Mutating an antibody Fv against p115

The starting design is an antibody Fv that sits against a mostly helical, highly charged surface of general vesicular transport factor p115, with its heavy chain making most of the contact. Nothing here has been assayed: the structures and all effects on binding are computed predictions.

Target sequence: MNFLRGVMGGQQSSGVQPSGAETIQKLCDRVASSTLLDDRRDAVRALKSLSKKYRLEVGTQAMDHLLNVLQTDRADSEIIGYALDTLYNVLSNDAEEAGKS

Starting design: VH: DVQLQESGPSLVKPSQTLSLTCSVTGDSIEIDRWSWIRKFPGNRLEYMGFVDFEGKSYYNPSLKSRISITRDTSKNQYYLDLNSVTTEDTATYYCANFKDGYWGQGTLVTVSA VL: DIVLTQSPATLSVTPGNSVSLSCRASQSYDLYLHWYQQKSHESPRLLIKYIKQLMSGIPSRFSGSGSGTDFTLSINSVETEDFGMYFCQQYSGYTSTFGGGTKLEIK

Modelled complex:
Amino acid sequence: MNFLRGVMGGQQSSGVQPSGAETIQKLCDRVASSTLLDDRRDAVRALKSLSKKYRLEVGTQAMDHLLNVLQTDRADSEIIGYALDTLYNVLSNDAEEAGKS
Amino acid sequence: DVQLQESGPSLVKPSQTLSLTCSVTGDSIEIDRWSWIRKFPGNRLEYMGFVDFEGKSYYNPSLKSRISITRDTSKNQYYLDLNSVTTEDTATYYCANFKDGYWGQGTLVTVSA
Amino acid sequence: DIVLTQSPATLSVTPGNSVSLSCRASQSYDLYLHWYQQKSHESPRLLIKYIKQLMSGIPSRFSGSGSGTDFTLSINSVETEDFGMYFCQQYSGYTSTFGGGTKLEIK
Repeated sequence: MNFLRGVMGGQQSSGVQPSGAETIQKLCDRVASSTLLDDRRDAVRALKSLSKKYRLEVGTQAMDHLLNVLQTDRADSEIIGYALDTLYNVLSNDAEEAGKS
Repeated sequence: DVQLQESGPSLVKPSQTLSLTCSVTGDSIEIDRWSWIRKFPGNRLEYMGFVDFEGKSYYNPSLKSRISITRDTSKNQYYLDLNSVTTEDTATYYCANFKDGYWGQGTLVTVSA
Repeated sequence: DIVLTQSPATLSVTPGNSVSLSCRASQSYDLYLHWYQQKSHESPRLLIKYIKQLMSGIPSRFSGSGSGTDFTLSINSVETEDFGMYFCQQYSGYTSTFGGGTKLEIK
């Protein structure tokens, strides 16, 4: 019954990759909910590494989380750097893609 | 529900290359670090290396002259190649994701003439 | 290179008693230290991550503690299903190491 309501990762993903939107959402959830800085840092680094391939998803799903990281994790230079690089990747590509549409 | 499954030969001759595949379902290998570990007879576990979410690979220094870990994101698979094997490489090989504690079932590889 | 030394190598216990398994690191660091259980013919099972975070589905009789170089897995009132091998693992930076293991066996 609950499987038919769009269970996105469970049995339906057996043998199937999750979508880009699902992948970015998993990372955003780790950023928002993990109490361990190292988990949040790894998640933001992964967002950075995927921000070119999944630019739309990162830009729509992760932006508020990245801004929150810049305010709440300020003592860690690595997570801040990853967050800024991710924002740069999303923002610097907007003009090119908008011009193509 | 994430699942990892190792595949490859169970018998390899000395001096050959041991090649294994880890197939991942329920999670994307484009996130996290994806590792290979082996367990020797006698229950000693050895970390071998990982490929990260940027596709870069990092190896146990004891193996770095003969190990290669690669990935194919379109297939959601990652691979182990271990060159120039000897009988001391006989072990159960696991693929694993340490962040979430996912391990494959393991595959026994015997190196024998 | 961080060496993890587990002690004792073998621990014999009567079910119902409590035990502590030790993992000592060769140097202090901010650790991702994990504890695994491995029963015969099974894959390792993650019990505790980040020193003390109990994984979902793991009985509350398991707990982890420690800091610096000294870490402990505690099992309160050991049950027959708890016998097997226990490993600690650290990972930091770009590498990882495992302890040599503690075999928990029936007395």

Residues are numbered sequentially along each chain, not by an antibody scheme. Acidic heavy-chain residues pair with the target's Lys26, Arg30, Arg45 and Lys53, while heavy-chain Ile31 and Phe53 rest against the helices. Light-chain Tyr32 and Tyr50 cover target Leu36, Asp38 and Asp39. Each round mutates the running best and is compared with it.

Round 1 makes heavy-chain D52Y/F53N in CDR-H2. Asp52 forms a salt bridge with target Arg45, and Phe53 lies across target Arg45, Ala46 and Ser49. Predicted binding is far weaker, so the starting design stays. The variant cannot be placed reliably on the target, but removing a charge pair and its neighbouring hydrophobic contact together is a plausible cause.

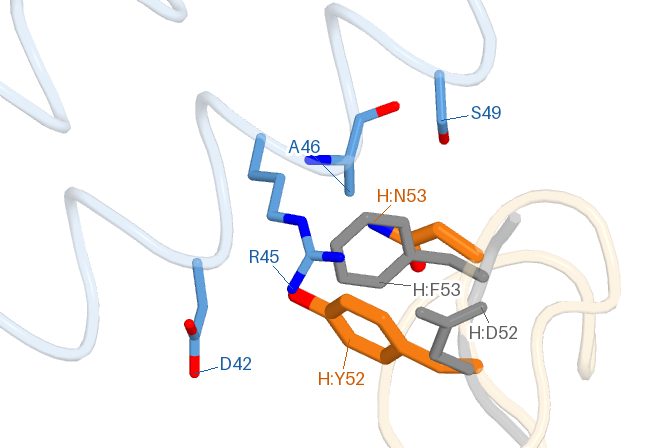
Heavy-chain D52Y/F53N is laid onto the earlier pose near target Arg45, Ala46 and Ser49, with old side chains gray, new ones orange and target residues blue. Here and below, any dashes link polar atoms that lie close in one sampled model; the text follows the consensus of the predictions, so the two can differ.

Round 2 tries heavy-chain K99R in CDR-H3, where the lysine pairs with target Asp39 and Asp42. Predicted binding is stronger, and this becomes the running best. Arg99 gives up those salt bridges in this model and lies against target Arg30, despite their like charges. The backbone of heavy-chain Ile31 gains a hydrogen bond to Arg30, and other contacts shift. Flat guanidinium groups can stack, which may help, though the gain could also come from the wider adjustment.

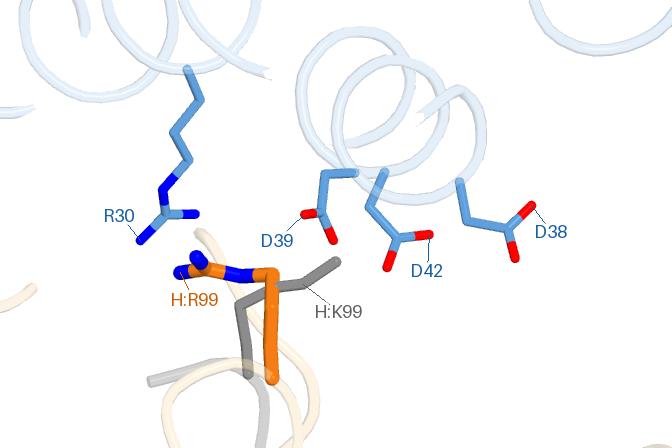
Heavy-chain K99R is shown with target Arg30, Asp38, Asp39 and Asp42.

Round 3 reverses a charge with heavy-chain K56E, at a CDR-H2 position with no lasting target contact. The mutation strengthens predicted binding and is kept. Glu56 also stays clear of the target, while the backbone of heavy-chain Val24 gains a hydrogen bond to target Gln17. Longer-range attraction may contribute, since CDR-H2 faces the target's positive Arg45.

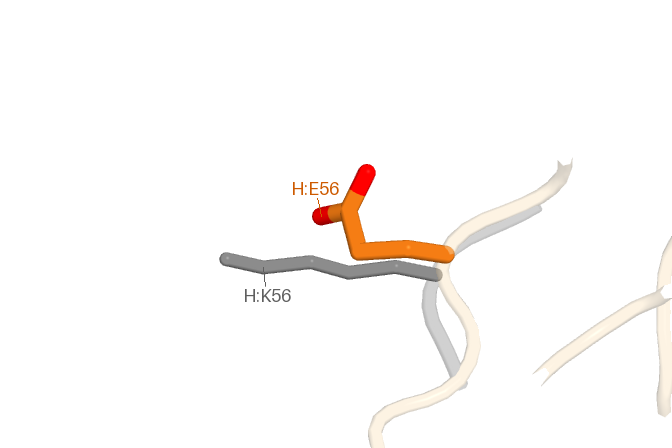
Heavy-chain K56E is shown with no target residue near enough to draw.

Round 4 combines heavy-chain D52T/E54N/D100Y with light-chain Y50D. Asp52 and Glu54 pair with target Arg45, and Asp100 with target Arg30; Tyr50 rests on target Leu36 and hydrogen-bonds to Asp39. Predicted binding comes out far weaker, and the set is dropped. The Fv sits differently: Thr52 holds no steady contact, Asn54 hydrogen-bonds to target Ser49, Tyr100 grazes Arg30, and Asp50 still meets Leu36. Losing the acids around Arg45 is probably costly, although no single mutation can be blamed.

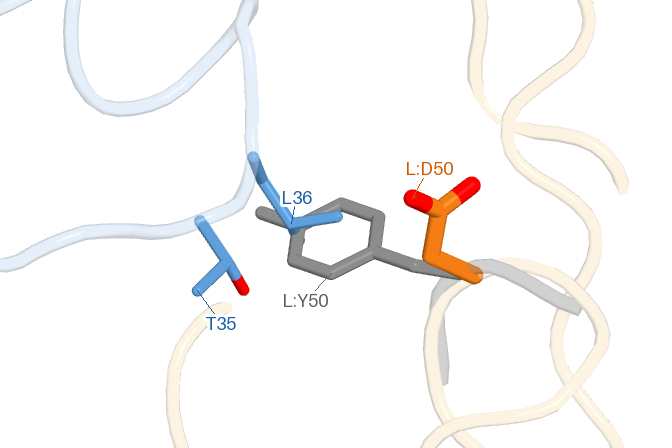
Light-chain Y50D is shown by target Thr35 and Leu36, with the old binder laid onto the new pose.

Round 5 joins heavy-chain E30A/I31F/F53I to light-chain Y32R. Glu30 touches target Leu50 and pairs with Lys53, Ile31 contacts target Leu27 and Arg30, Phe53 covers target Asp42, Arg45 and Ala46, and Tyr32 hydrogen-bonds to target Asp38. The result is much weaker predicted binding, and the running best stands. No dependable pose emerges. Altering shape and charge at so many contact points may leave too little to hold the Fv in place.

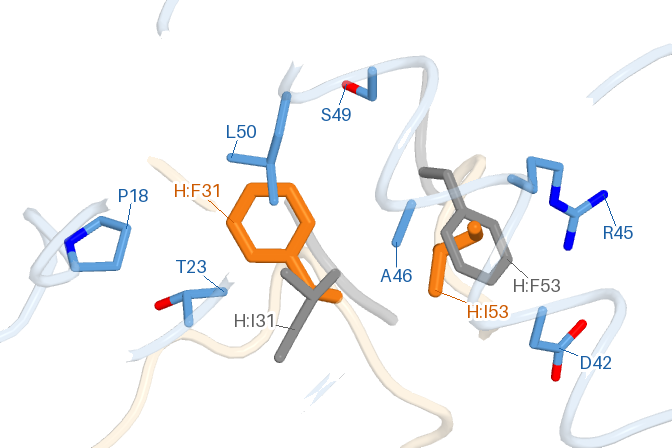
Heavy-chain I31F/F53I is shown with target residues including Pro18, Thr23, Arg45 and Ala46.

Round 6 tests light-chain Q53E in CDR-L2, where the glutamine only brushes target Leu36. Predicted binding is weaker, so the variant is set aside. Glu53 brushes Leu36 just as lightly, and heavy-chain Val24 loses its bond to target Gln17. The local contacts do not explain the result.

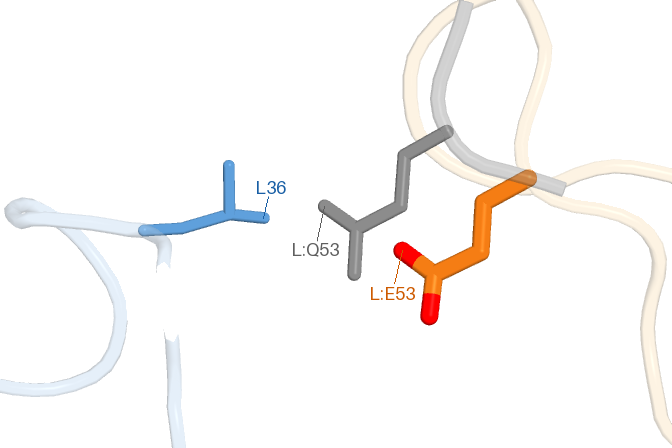
Light-chain Q53E is shown beside target Leu36.

Round 7 moves one position along to light-chain L54S, replacing a leucine that does not engage the target. Predicted binding is essentially unchanged, and the leucine stays. Serine makes no steady contact either. The heavy-chain Val24 bond disappears here too, so its loss alone is unlikely to explain round 6.

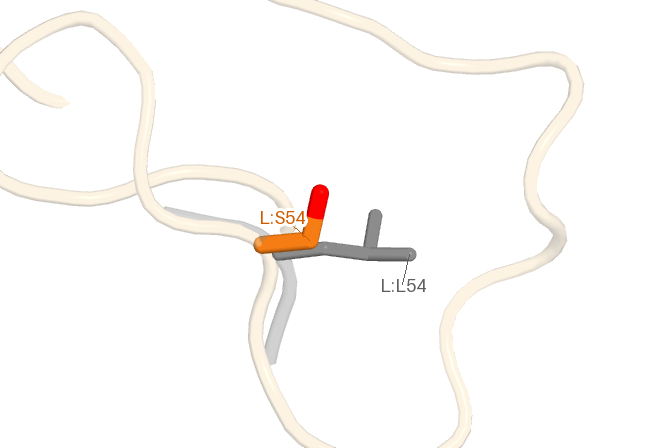
Light-chain L54S is shown with no target residue within drawing range.

Round 8 lengthens a CDR-H1 acid with heavy-chain D32E. The aspartate forms a salt bridge with target Arg30. This weakens predicted binding, and Asp32 is retained. Glu32 makes the same salt bridge, so the contacts offer no explanation; perhaps the extra methylene is harder to accommodate.

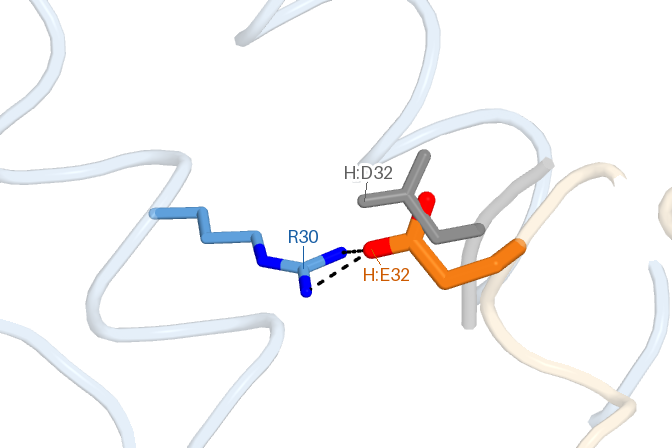
Heavy-chain D32E is shown with target Arg30.

Round 9 brings together heavy-chain G26I/I31T/R33E and light-chain Y32V. Gly26 bonds backbone to backbone with target Val16, Ile31 contacts target Leu27 and Arg30, Arg33 pairs with target Asp42 close to Arg45, and Tyr32 bonds to target Asp38. Predicted binding is far weaker, and none is kept. In an altered pose, Ile26 loses contact, Thr31 skims target Pro18 and Thr23, Glu33 pairs with Arg45, and Val32 lies against target Asp38 and Asp39. The new charge pair apparently cannot make up for the disruption around it.

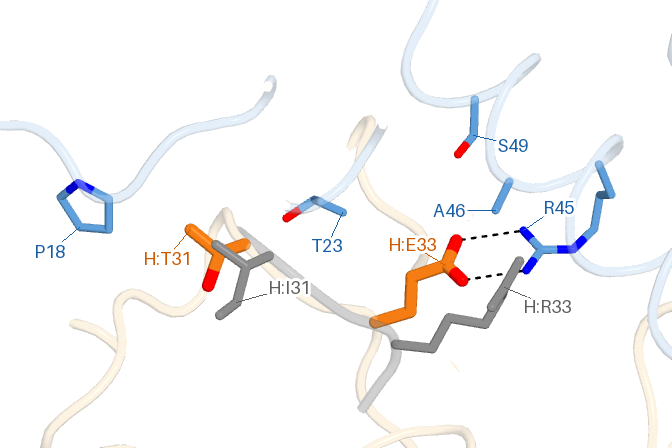
Heavy-chain I31T/R33E is shown near target Pro18, Thr23 and Arg45, with the old binder laid onto the new pose.

Round 10 makes light-chain L31I/G93R, in CDR-L1 and CDR-L3, where neither old residue holds a target contact. Predicted binding is stronger, and both are carried forward. Light-chain Ile31 remains out of contact, but Arg93 reaches target Glu78 to form a salt bridge, despite the target's nearby Arg41. Extending the interface is a plausible benefit, though the mutations are not tested separately.

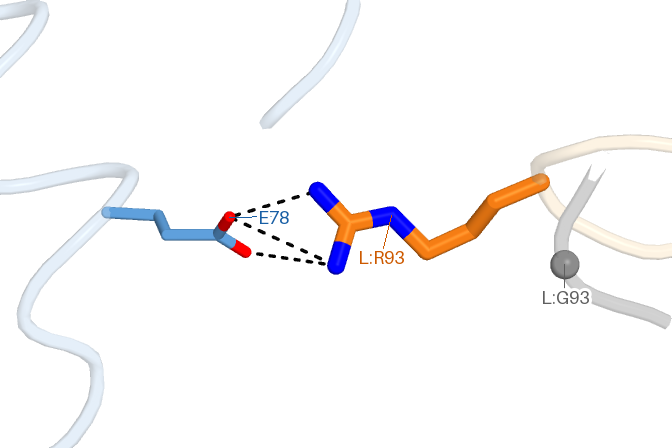
Light-chain G93R is shown with target Glu78.

Round 11 neutralizes two charges through heavy-chain E30Q and light-chain R93Q. The old residues form salt bridges with target Lys53 and Glu78, respectively. Predicted binding stays about level, leaving the running best in place. Gln30 still touches target Leu50 and now hydrogen-bonds with Ser49, while Gln93 hardly reaches Glu78. Either the new bonding compensates or those salt bridges contribute little, which is a reason for caution in crediting Arg93 for round 10.

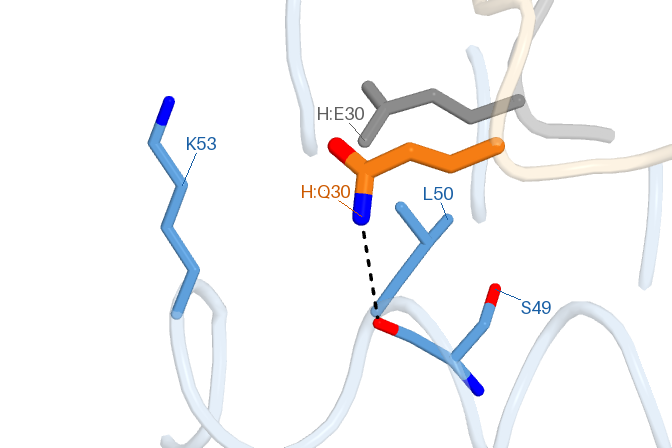
Heavy-chain E30Q is shown with target Ser49, Leu50 and Lys53.

Round 12 pairs heavy-chain F53P with light-chain K52S. Phe53 spans target Asp42, Arg45 and Ala46, whereas Lys52 has no regular partner on the target. Predicted binding weakens, and both mutations are discarded. Pro53 retains only the packing against Ala46 and adds a backbone hydrogen bond to target Ser49. Ser52 makes no contact, and light-chain Tyr32 loses its bond to target Asp38. The small proline ring probably covers too little of the helix.

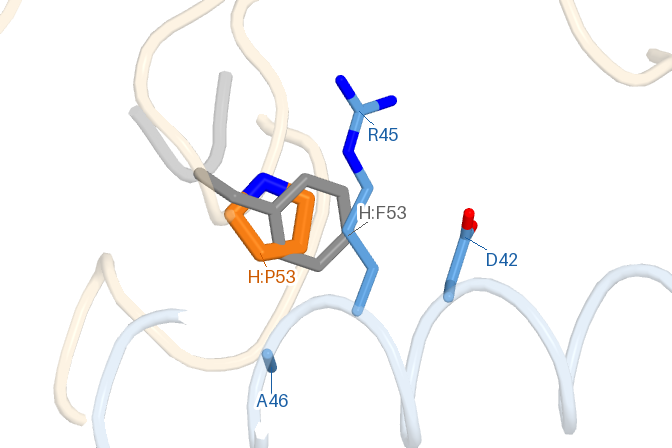
Heavy-chain F53P is shown against target Asp42, Arg45 and Ala46.

Round 13 combines heavy-chain F53M with light-chain Y29V/Q53E/Y94D. Of the old residues, only Phe53 steadily touches the target, again at Asp42, Arg45 and Ala46. Predicted binding is stronger, making this the running best. Met53 preserves that packing and adds a backbone hydrogen bond to target Ser49, and heavy-chain Glu54 now rests against Arg45. The new light-chain residues stay out of contact, and light-chain Tyr50 loses its bond to target Asp39. Flexible methionine may follow the helix surface better, but its share is not isolated. Q53E, unfavorable alone in round 6, may simply be a passenger.

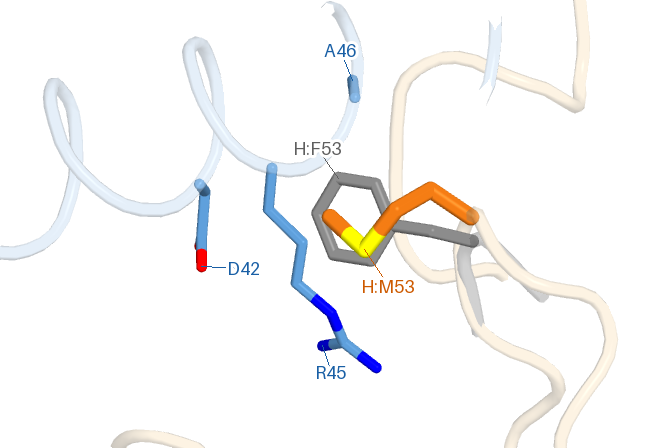
Heavy-chain F53M is shown against target Asp42, Arg45 and Ala46.

Round 14 tries heavy-chain D100N in CDR-H3, where the aspartate by now only grazes target Arg30. There is no clear change in predicted binding, so Asp100 remains. Asn100 has no steady contact, while heavy-chain Ile31 and Asp32 regain their bonds to Arg30. The charge at position 100 seems dispensable in this setting.

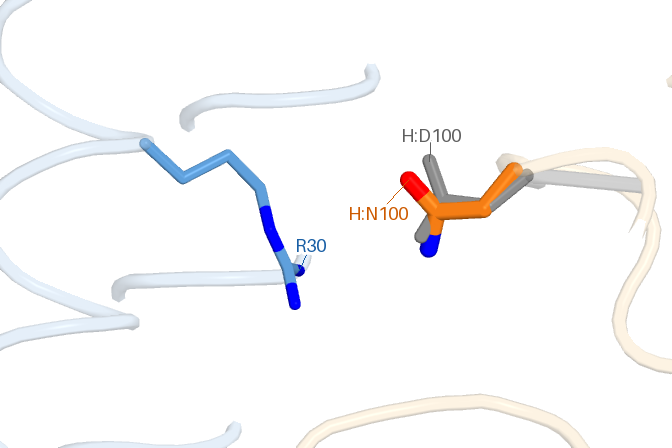
Heavy-chain D100N is shown near target Arg30.

Round 15 makes heavy-chain R33T/M53T. Arg33 pairs with target Asp42, and Met53 lies along the same helix, contacting Asp42, Arg45, Ala46 and Ser49. Predicted binding is far weaker, and the pair is rejected. The variant has no trustworthy pose from which to read contacts. Short, branched threonines probably replace neither the arginine's charge nor the methionine's reach.

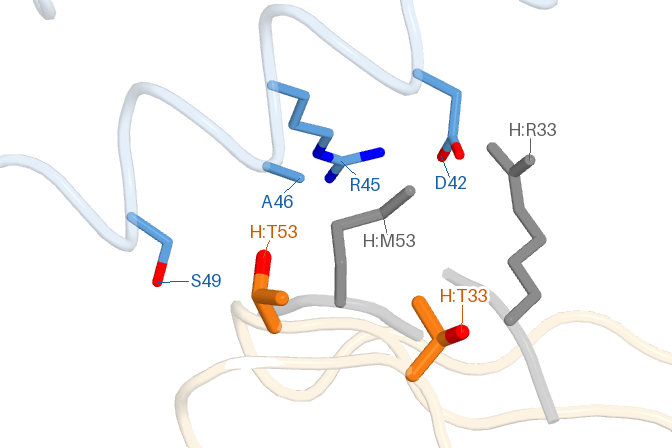
Heavy-chain R33T/M53T is shown with target Asp42, Arg45, Ala46 and Ser49.

The best design overall comes from round 13 and carries heavy-chain F53M/K56E/K99R and light-chain Y29V/L31I/Q53E/G93R/Y94D. Its interface is modelled with confidence, and its predicted binding is far stronger than that of the starting design.

Final design: VH: DVQLQESGPSLVKPSQTLSLTCSVTGDSIEIDRWSWIRKFPGNRLEYMGFVDMEGESYYNPSLKSRISITRDTSKNQYYLDLNSVTTEDTATYYCANFRDGYWGQGTLVTVSA VL: DIVLTQSPATLSVTPGNSVSLSCRASQSVDIYLHWYQQKSHESPRLLIKYIKELMSGIPSRFSGSGSGTDFTLSINSVETEDFGMYFCQQYSRDTSTFGGGTKLEIK

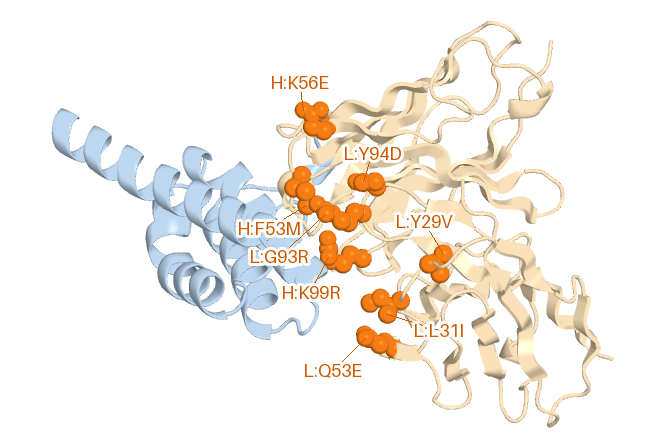
The whole final complex is shown with the target pale blue, the binder pale orange and side chains that differ from the start as orange spheres.

The predictions favor a binder that covers the target's Asp42, Arg45 and Ala46 with a sizeable hydrophobic side chain, methionine or phenylalanine, at heavy-chain position 53. Matching charges surround it: heavy-chain Asp52 and Glu54 for Arg45, and heavy-chain Arg33 for Asp42. Single mutations favor glutamate over lysine at heavy-chain 56, aspartate over glutamate at 32, and arginine over lysine at 99. In the final model, that arginine both rests on target Arg30 and pairs with Asp39 and Asp42.

The favored designs also keep heavy-chain Gly26 against the backbone of target Val16, heavy-chain Asp27 and Ile31 at target Lys26 and Leu27, and light-chain Tyr32 and Tyr50 at target Asp38 and Leu36, though none is tested alone. Neutral amides appear tolerated at heavy-chain 30 and 100 and light-chain 93. The predictions argue against shrinking heavy-chain residue 53, stripping away the charged partners of target Asp42 and Arg45, or replacing several central contacts at once.